A binder for the SMI1/KNR4 family protein SUKH-1 from Flavobacteriales faced a chemically mixed site. Aromatic and aliphatic side chains on the target's strands lay among charged groups and polar loops, so the hydrophobic surface had to be covered without leaving buried polar groups unpaired.

Target sequence: MDIKFLEQLKDYPSAYPNDIDYQGTIEPISLQEIETLEQLYNNGNTFPKALRELLFLAGNYCYVLDYGWNETEEEIQNELQIYARKWLLKYNKNISRPFFVIDVYNGPEQFLYVYLDEGNNPFVYQAFLPEQNNIKHFASLNKSLSEYINSLIDRVKQGYNPF

Starting design, a three-helix minibinder of 90 residues: DEEQKKAVLKIAYMGRHVLMSLETIIEIARQDGDLTKDEKKDIREFGQKEFKKFEDAVNDVDLDDKQRKILDKKYNQAKKEFDFYMDLAK

All structures and binding outcomes here came from computation, not experiment. Each mutant was made from the working design, the best binder up to that point, and was carried forward only if predicted to improve on it.

With Ile25Tyr and Lys74Ala, predicted affinity decreased relative to the starting design. On helix 1, Ile25 had packed against target Phe128 and Ile135, whereas tyrosine kept only Ile135. On helix 3, alanine gave up the lysine's hydrogen bond to target Asn161. Either loss could have mattered.

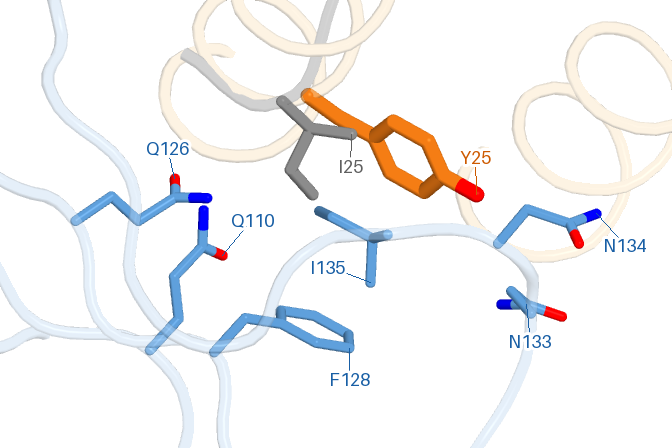
Ile25Tyr near target Phe128 and Ile135, with the old side chain gray, the new one orange and target residues blue. Each close-up shows one of several predicted models, with close polar atoms joined by dashes; the discussion ignores those that don't recur across predictions.

Ile28Met gave a much worse predicted binder. This helix 1 isoleucine had nestled against target Gln126, Ala139 and Leu141. The mutant could not be placed reliably on the target, so a need for compact, branched packing here was only an inference.

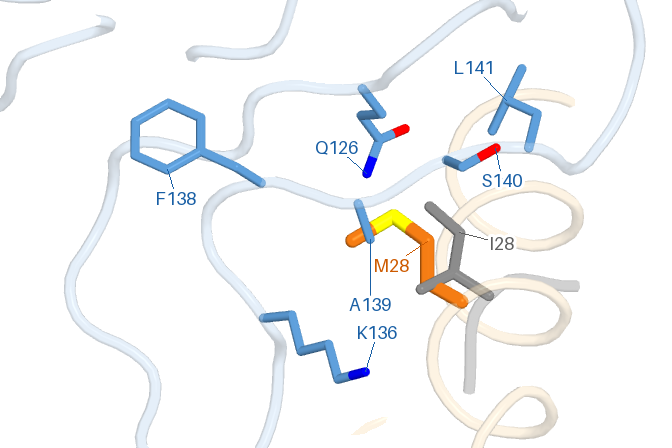
Ile28Met beside target Gln126, Ala139 and Leu141.

The Arg16Leu mutant was expected to bind about as avidly as the working design. The helix 1 arginine had formed a salt bridge with target Asp103 and hydrogen bonds to the backbone of Val64 and Pro162. Leucine instead rested on target Asn161 and Pro162. Perhaps the polar bonds had only just repaid the cost of stripping water from arginine.

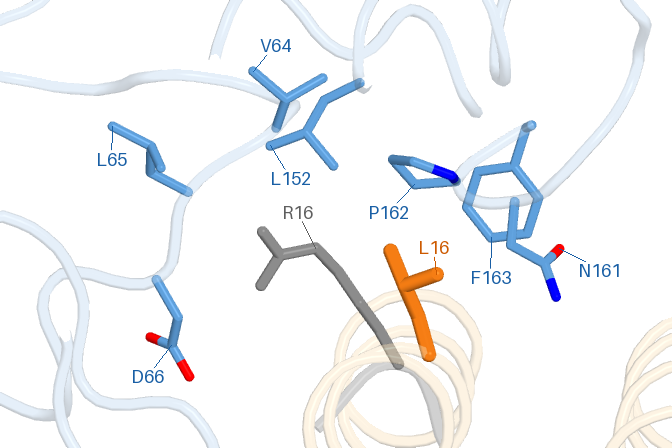
Arg16Leu with target Val64, Asn161 and Pro162.

With Arg16Ile introduced, modelled affinity held roughly steady. Isoleucine also traded the arginine's polar bonds for packing against target Asn161 and Pro162, suggesting that aliphatic bulk was an adequate substitute.

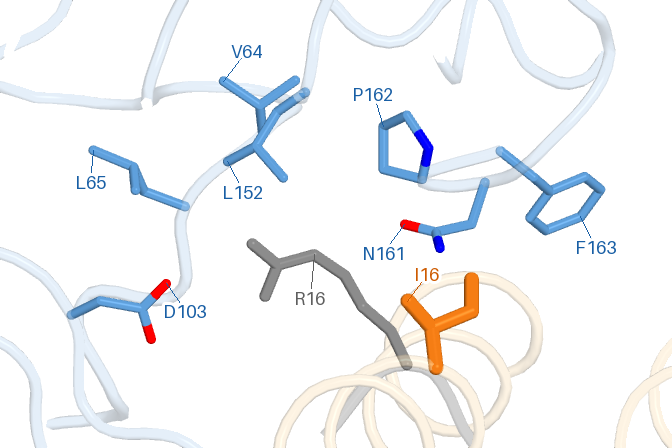
Arg16Ile with target Asp103, Asn161 and Pro162.

For Lys5His with Ala12Met, both in helix 1, binding was expected to hold. Histidine exchanged a salt bridge to target Asp21 for contact with Tyr22, possibly an even trade, while methionine only grazed target Asn161.

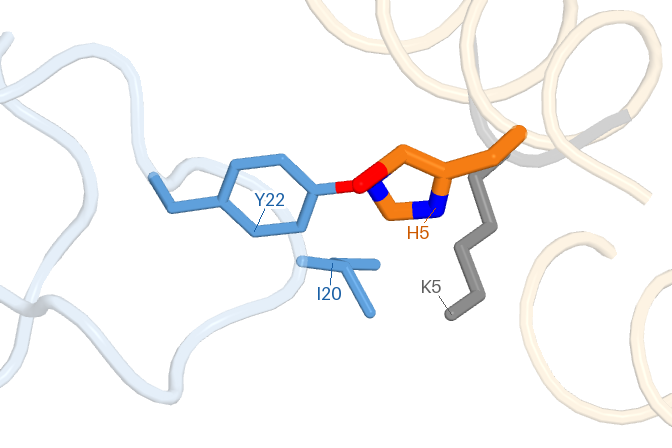
Lys5His near target Ile20 and Tyr22, with the old binder overlaid on the new pose.

Following Leu9Lys and Phe46His, predicted affinity increased, and this mutant became the working design. Position 9 in helix 1 lost its packing against target Phe163, while histidine in helix 2 kept the phenylalanine's contact with target Phe128. Binder Lys74 now lay against target Phe163 and hydrogen-bonded to its backbone. That may have helped, but neither mutation could be credited alone.

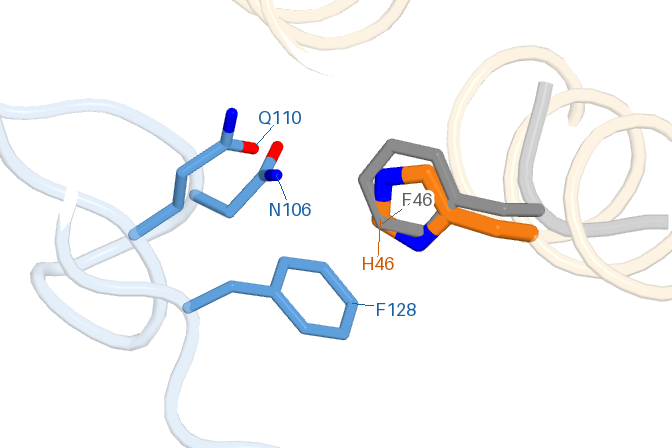
Phe46His beside target Asn106, Gln110 and Phe128.

Arg16Gly with Glu81Gln made a far worse binder in the prediction. Glycine surrendered the salt bridge to target Asp103, the bond to the Val64 backbone and the packing against Leu65 and Pro162. It also tends to destabilize helices. Binder Glu81 in helix 3 had only brushed target Tyr160, making glycine the likelier cause, though it was not tested alone.

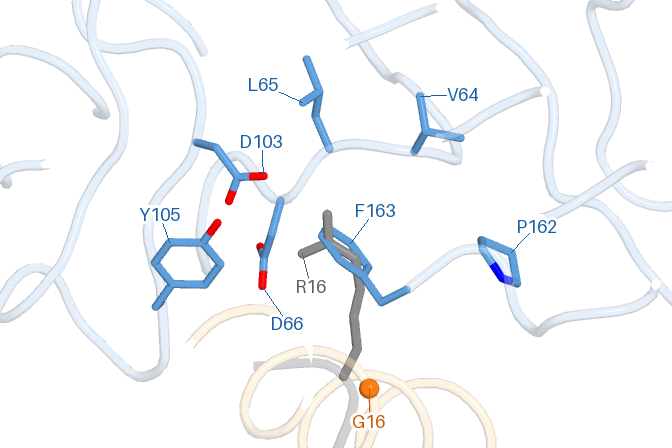
Arg16Gly with target Val64, Leu65, Asp103 and Pro162.

The mutant carrying Asp38Ala and Gln67Phe was predicted to bind less avidly than the working design. Position 38 in helix 2 skimmed target Asn134 before and after, and position 67 in helix 3 had no lasting partner either way. Binder Tyr13 lost its hydrogen bond to target Tyr61, but contacts at the mutated positions did not explain the decline.

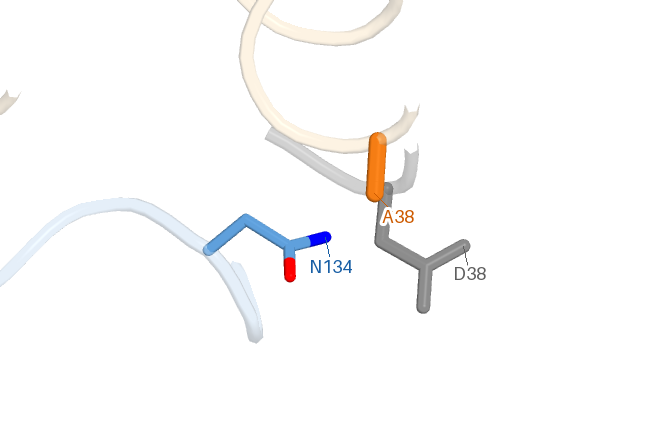
Asp38Ala next to target Asn134.

With Asp38Phe and Lys66Arg introduced, computed affinity fell. Phenylalanine gained packing against target Asn134, but the helix 3 arginine did not keep the lysine's salt bridge to target Asp21, despite having the same charge. Binder Lys74 also lost its bond to the target backbone. These losses may have outweighed the new packing.

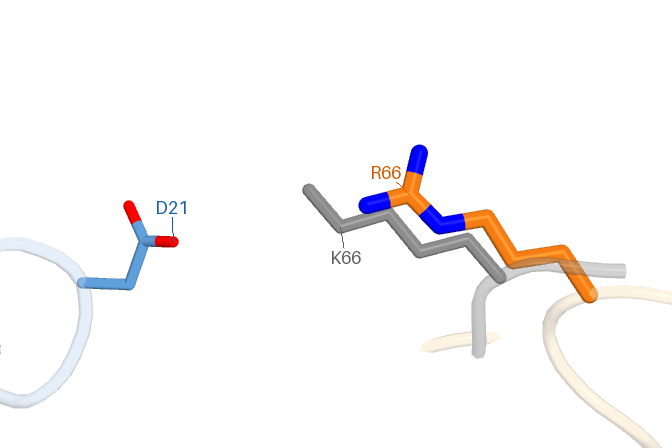
Lys66Arg near target Asp21.

For Ile25Met, binding was expected to fall. Methionine still reached target Phe128 and Ile135, but no longer Gln110. Like tyrosine earlier, it kept only part of the isoleucine's packing, suggesting that shape mattered beyond hydrophobicity.

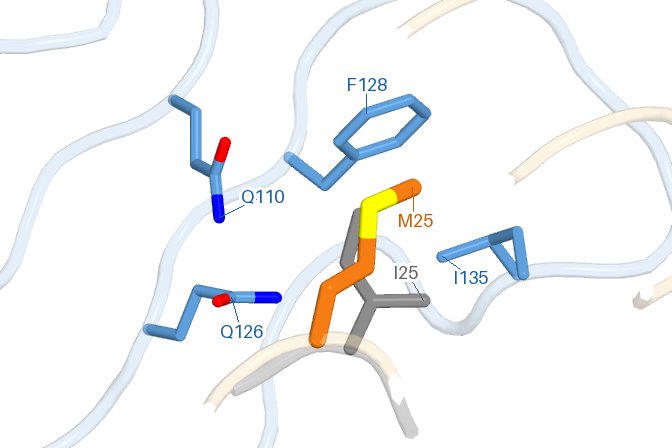
Ile25Met among target Gln110, Phe128 and Ile135.

After Gln31Ala, predicted affinity decreased sharply. The helix 1 glutamine had hydrogen-bonded to the backbone of target Ser140, whereas alanine made no persistent contact. With no other contact changing, that bond appeared to be an important anchor.

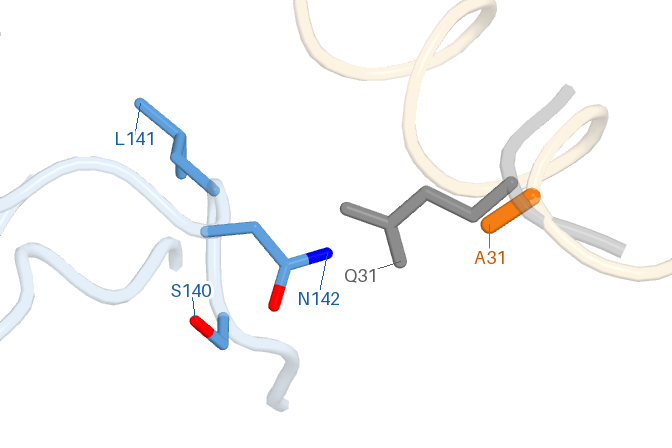
Gln31Ala beside target Ser140, Leu141 and Asn142.

Val8Leu with Met20Lys, both in helix 1, yielded a worse predicted binder. Leucine lost the valine's packing against target Tyr22. Lysine stayed against target Tyr105 and added a salt bridge to Asp103 and a hydrogen bond to Tyr148, while binder Lys74 lost its bond to the target backbone. The effects of the two mutations could not be separated.

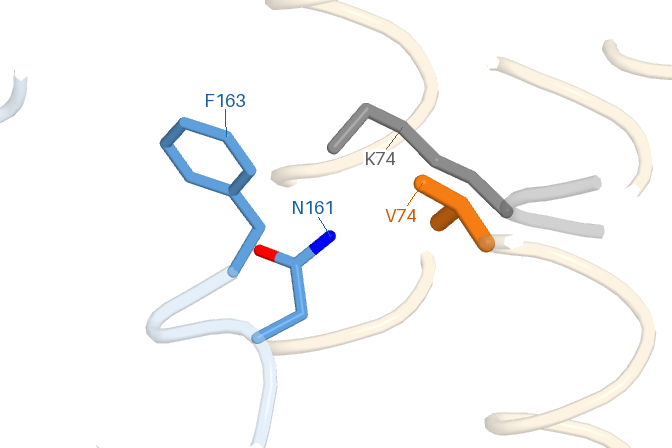
Lys74Val near target Asn161 and Phe163.

The Lys74Val mutant was expected to bind less avidly than the working design. Valine lost both the packing against target Phe163 and the hydrogen bond to its backbone, presumably because it was too short and had no side-chain donor.

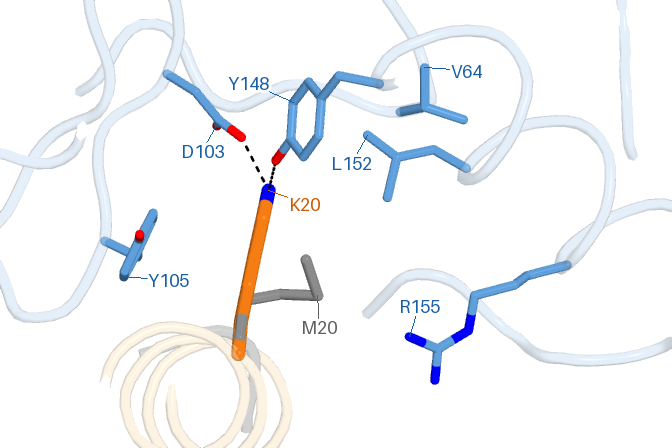
Met20Lys with target Asp103, Tyr105 and Tyr148.

With Glu50His introduced, modelled affinity rose greatly, and the mutant became the working design. The helix 2 glutamate had touched target Asn106 while sitting close to the like charge of Glu109. Histidine packed against target Pro108, as binder Ser21 and His46 now did too. Relief of repulsion and better packing around the proline probably outweighed the hydrogen bonds lost elsewhere, including that of binder Lys74.

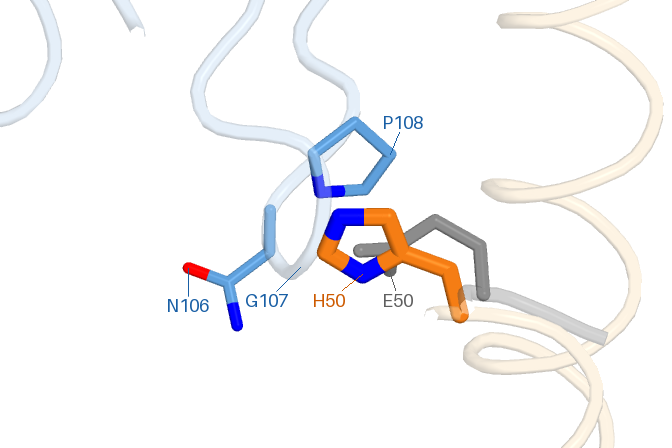
Glu50His beside target Asn106, Gly107 and Pro108.

For Tyr85Leu, binding was predicted to hold. Neither side chain at this helix 3 position made sustained contact with the target, and tyrosine was retained.

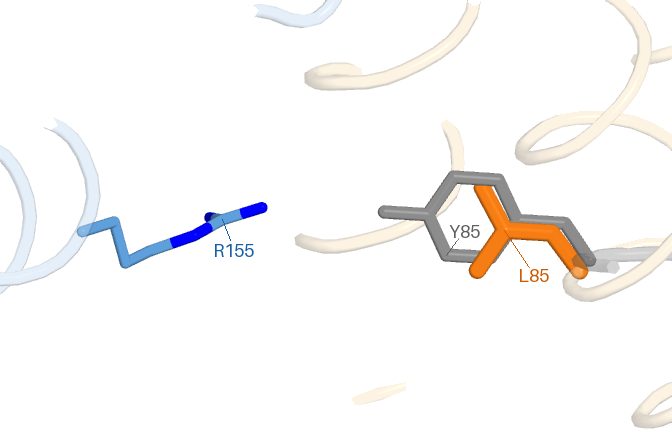
Tyr85Leu with target Arg155.

Following Lys9Val and Arg16Tyr, computed affinity decreased. Position 9 switched from target Trp69 to Tyr22 and Phe163, while position 16 kept target Pro162 but lost Phe163. Binder His17 and Ser21 also let go of target Asn106 and Pro108, respectively, so helix 1 may have sat less well against that loop.

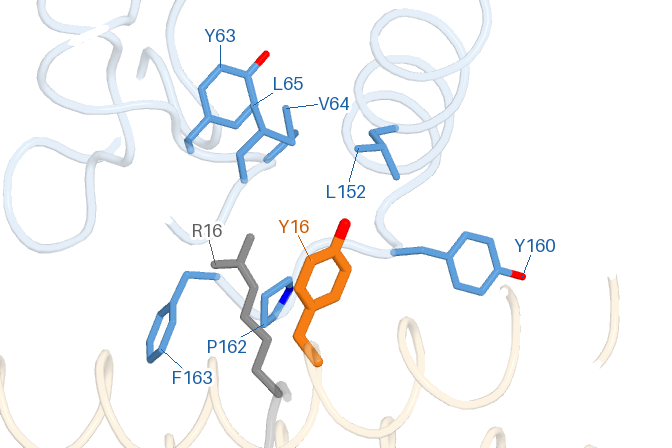
Arg16Tyr near target Pro162 and Phe163.

Ser21Val with Gln31His produced a far worse predicted binder. The helix 1 serine had packed against target Pro108 and hydrogen-bonded to Gln110, and the glutamine had held the backbone of target Ser140. No trustworthy bound arrangement emerged. Valine lacks a hydroxyl and histidine differs from glutamine in reach, so either could have been responsible.

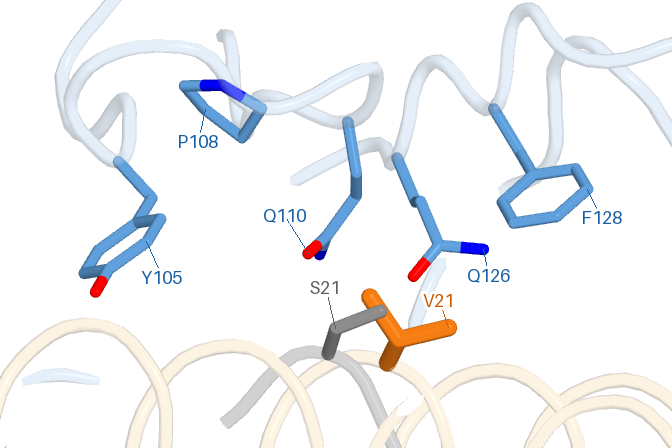
Ser21Val beside target Tyr105, Pro108 and Gln110.

The mutant with Met20Lys alone was expected to bind more avidly than the working design, and replaced it. Lysine preserved the methionine's packing against target Tyr105, while its amine formed salt bridges with target Asp66 and Asp103 and bonded to the Val64 backbone. Binder Arg16 also paired with target Asp66, so this acidic patch seemed to suit positive charge. The earlier Met20Lys mutant had carried Val8Leu and lacked Glu50His, and either difference could explain the contrast.

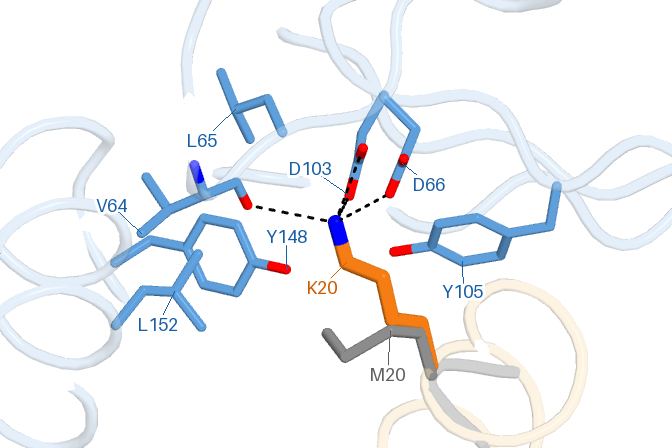
Met20Lys among target Val64, Asp66, Asp103 and Tyr105.

The best design overall combined Leu9Lys, Met20Lys, Phe46His and Glu50His. It was predicted to bind far better than the start, with a confidently modelled interface.

Final sequence: DEEQKKAVKKIAYMGRHVLKSLETIIEIARQDGDLTKDEKKDIREHGQKHFKKFEDAVNDVDLDDKQRKILDKKYNQAKKEFDFYMDLAK

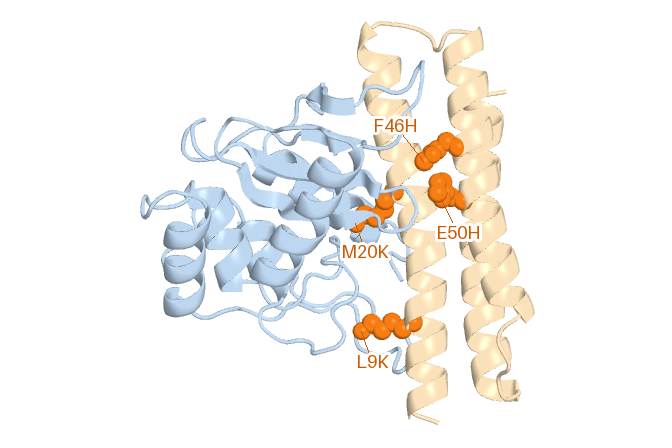
The final complex, with the target pale blue, the binder pale orange and side chains that differ from the start as orange spheres.

The predictions favored an interface carried by binder helix 1. It called for branched Ile25 against target Phe128 and Ile135, branched Ile28 against target Ala139 and Leu141, and the amide of Gln31 on the backbone of target Ser140. In the final setting, lysine at binder position 20 matched target Asp66 and Asp103. Helix 2 did best with histidines at 46 and 50 against target Pro108, and helix 3 with a long lysine at 74 reaching target Phe163.

Binder position 16 accepted arginine or, in the starting design, leucine or isoleucine, whereas paired mutations that included glycine or tyrosine there fared worse. The predictions argued against methionine at 25 or 28, shortening the side chain at 31 or 74, and leaving an acidic residue at 50 beside target Glu109.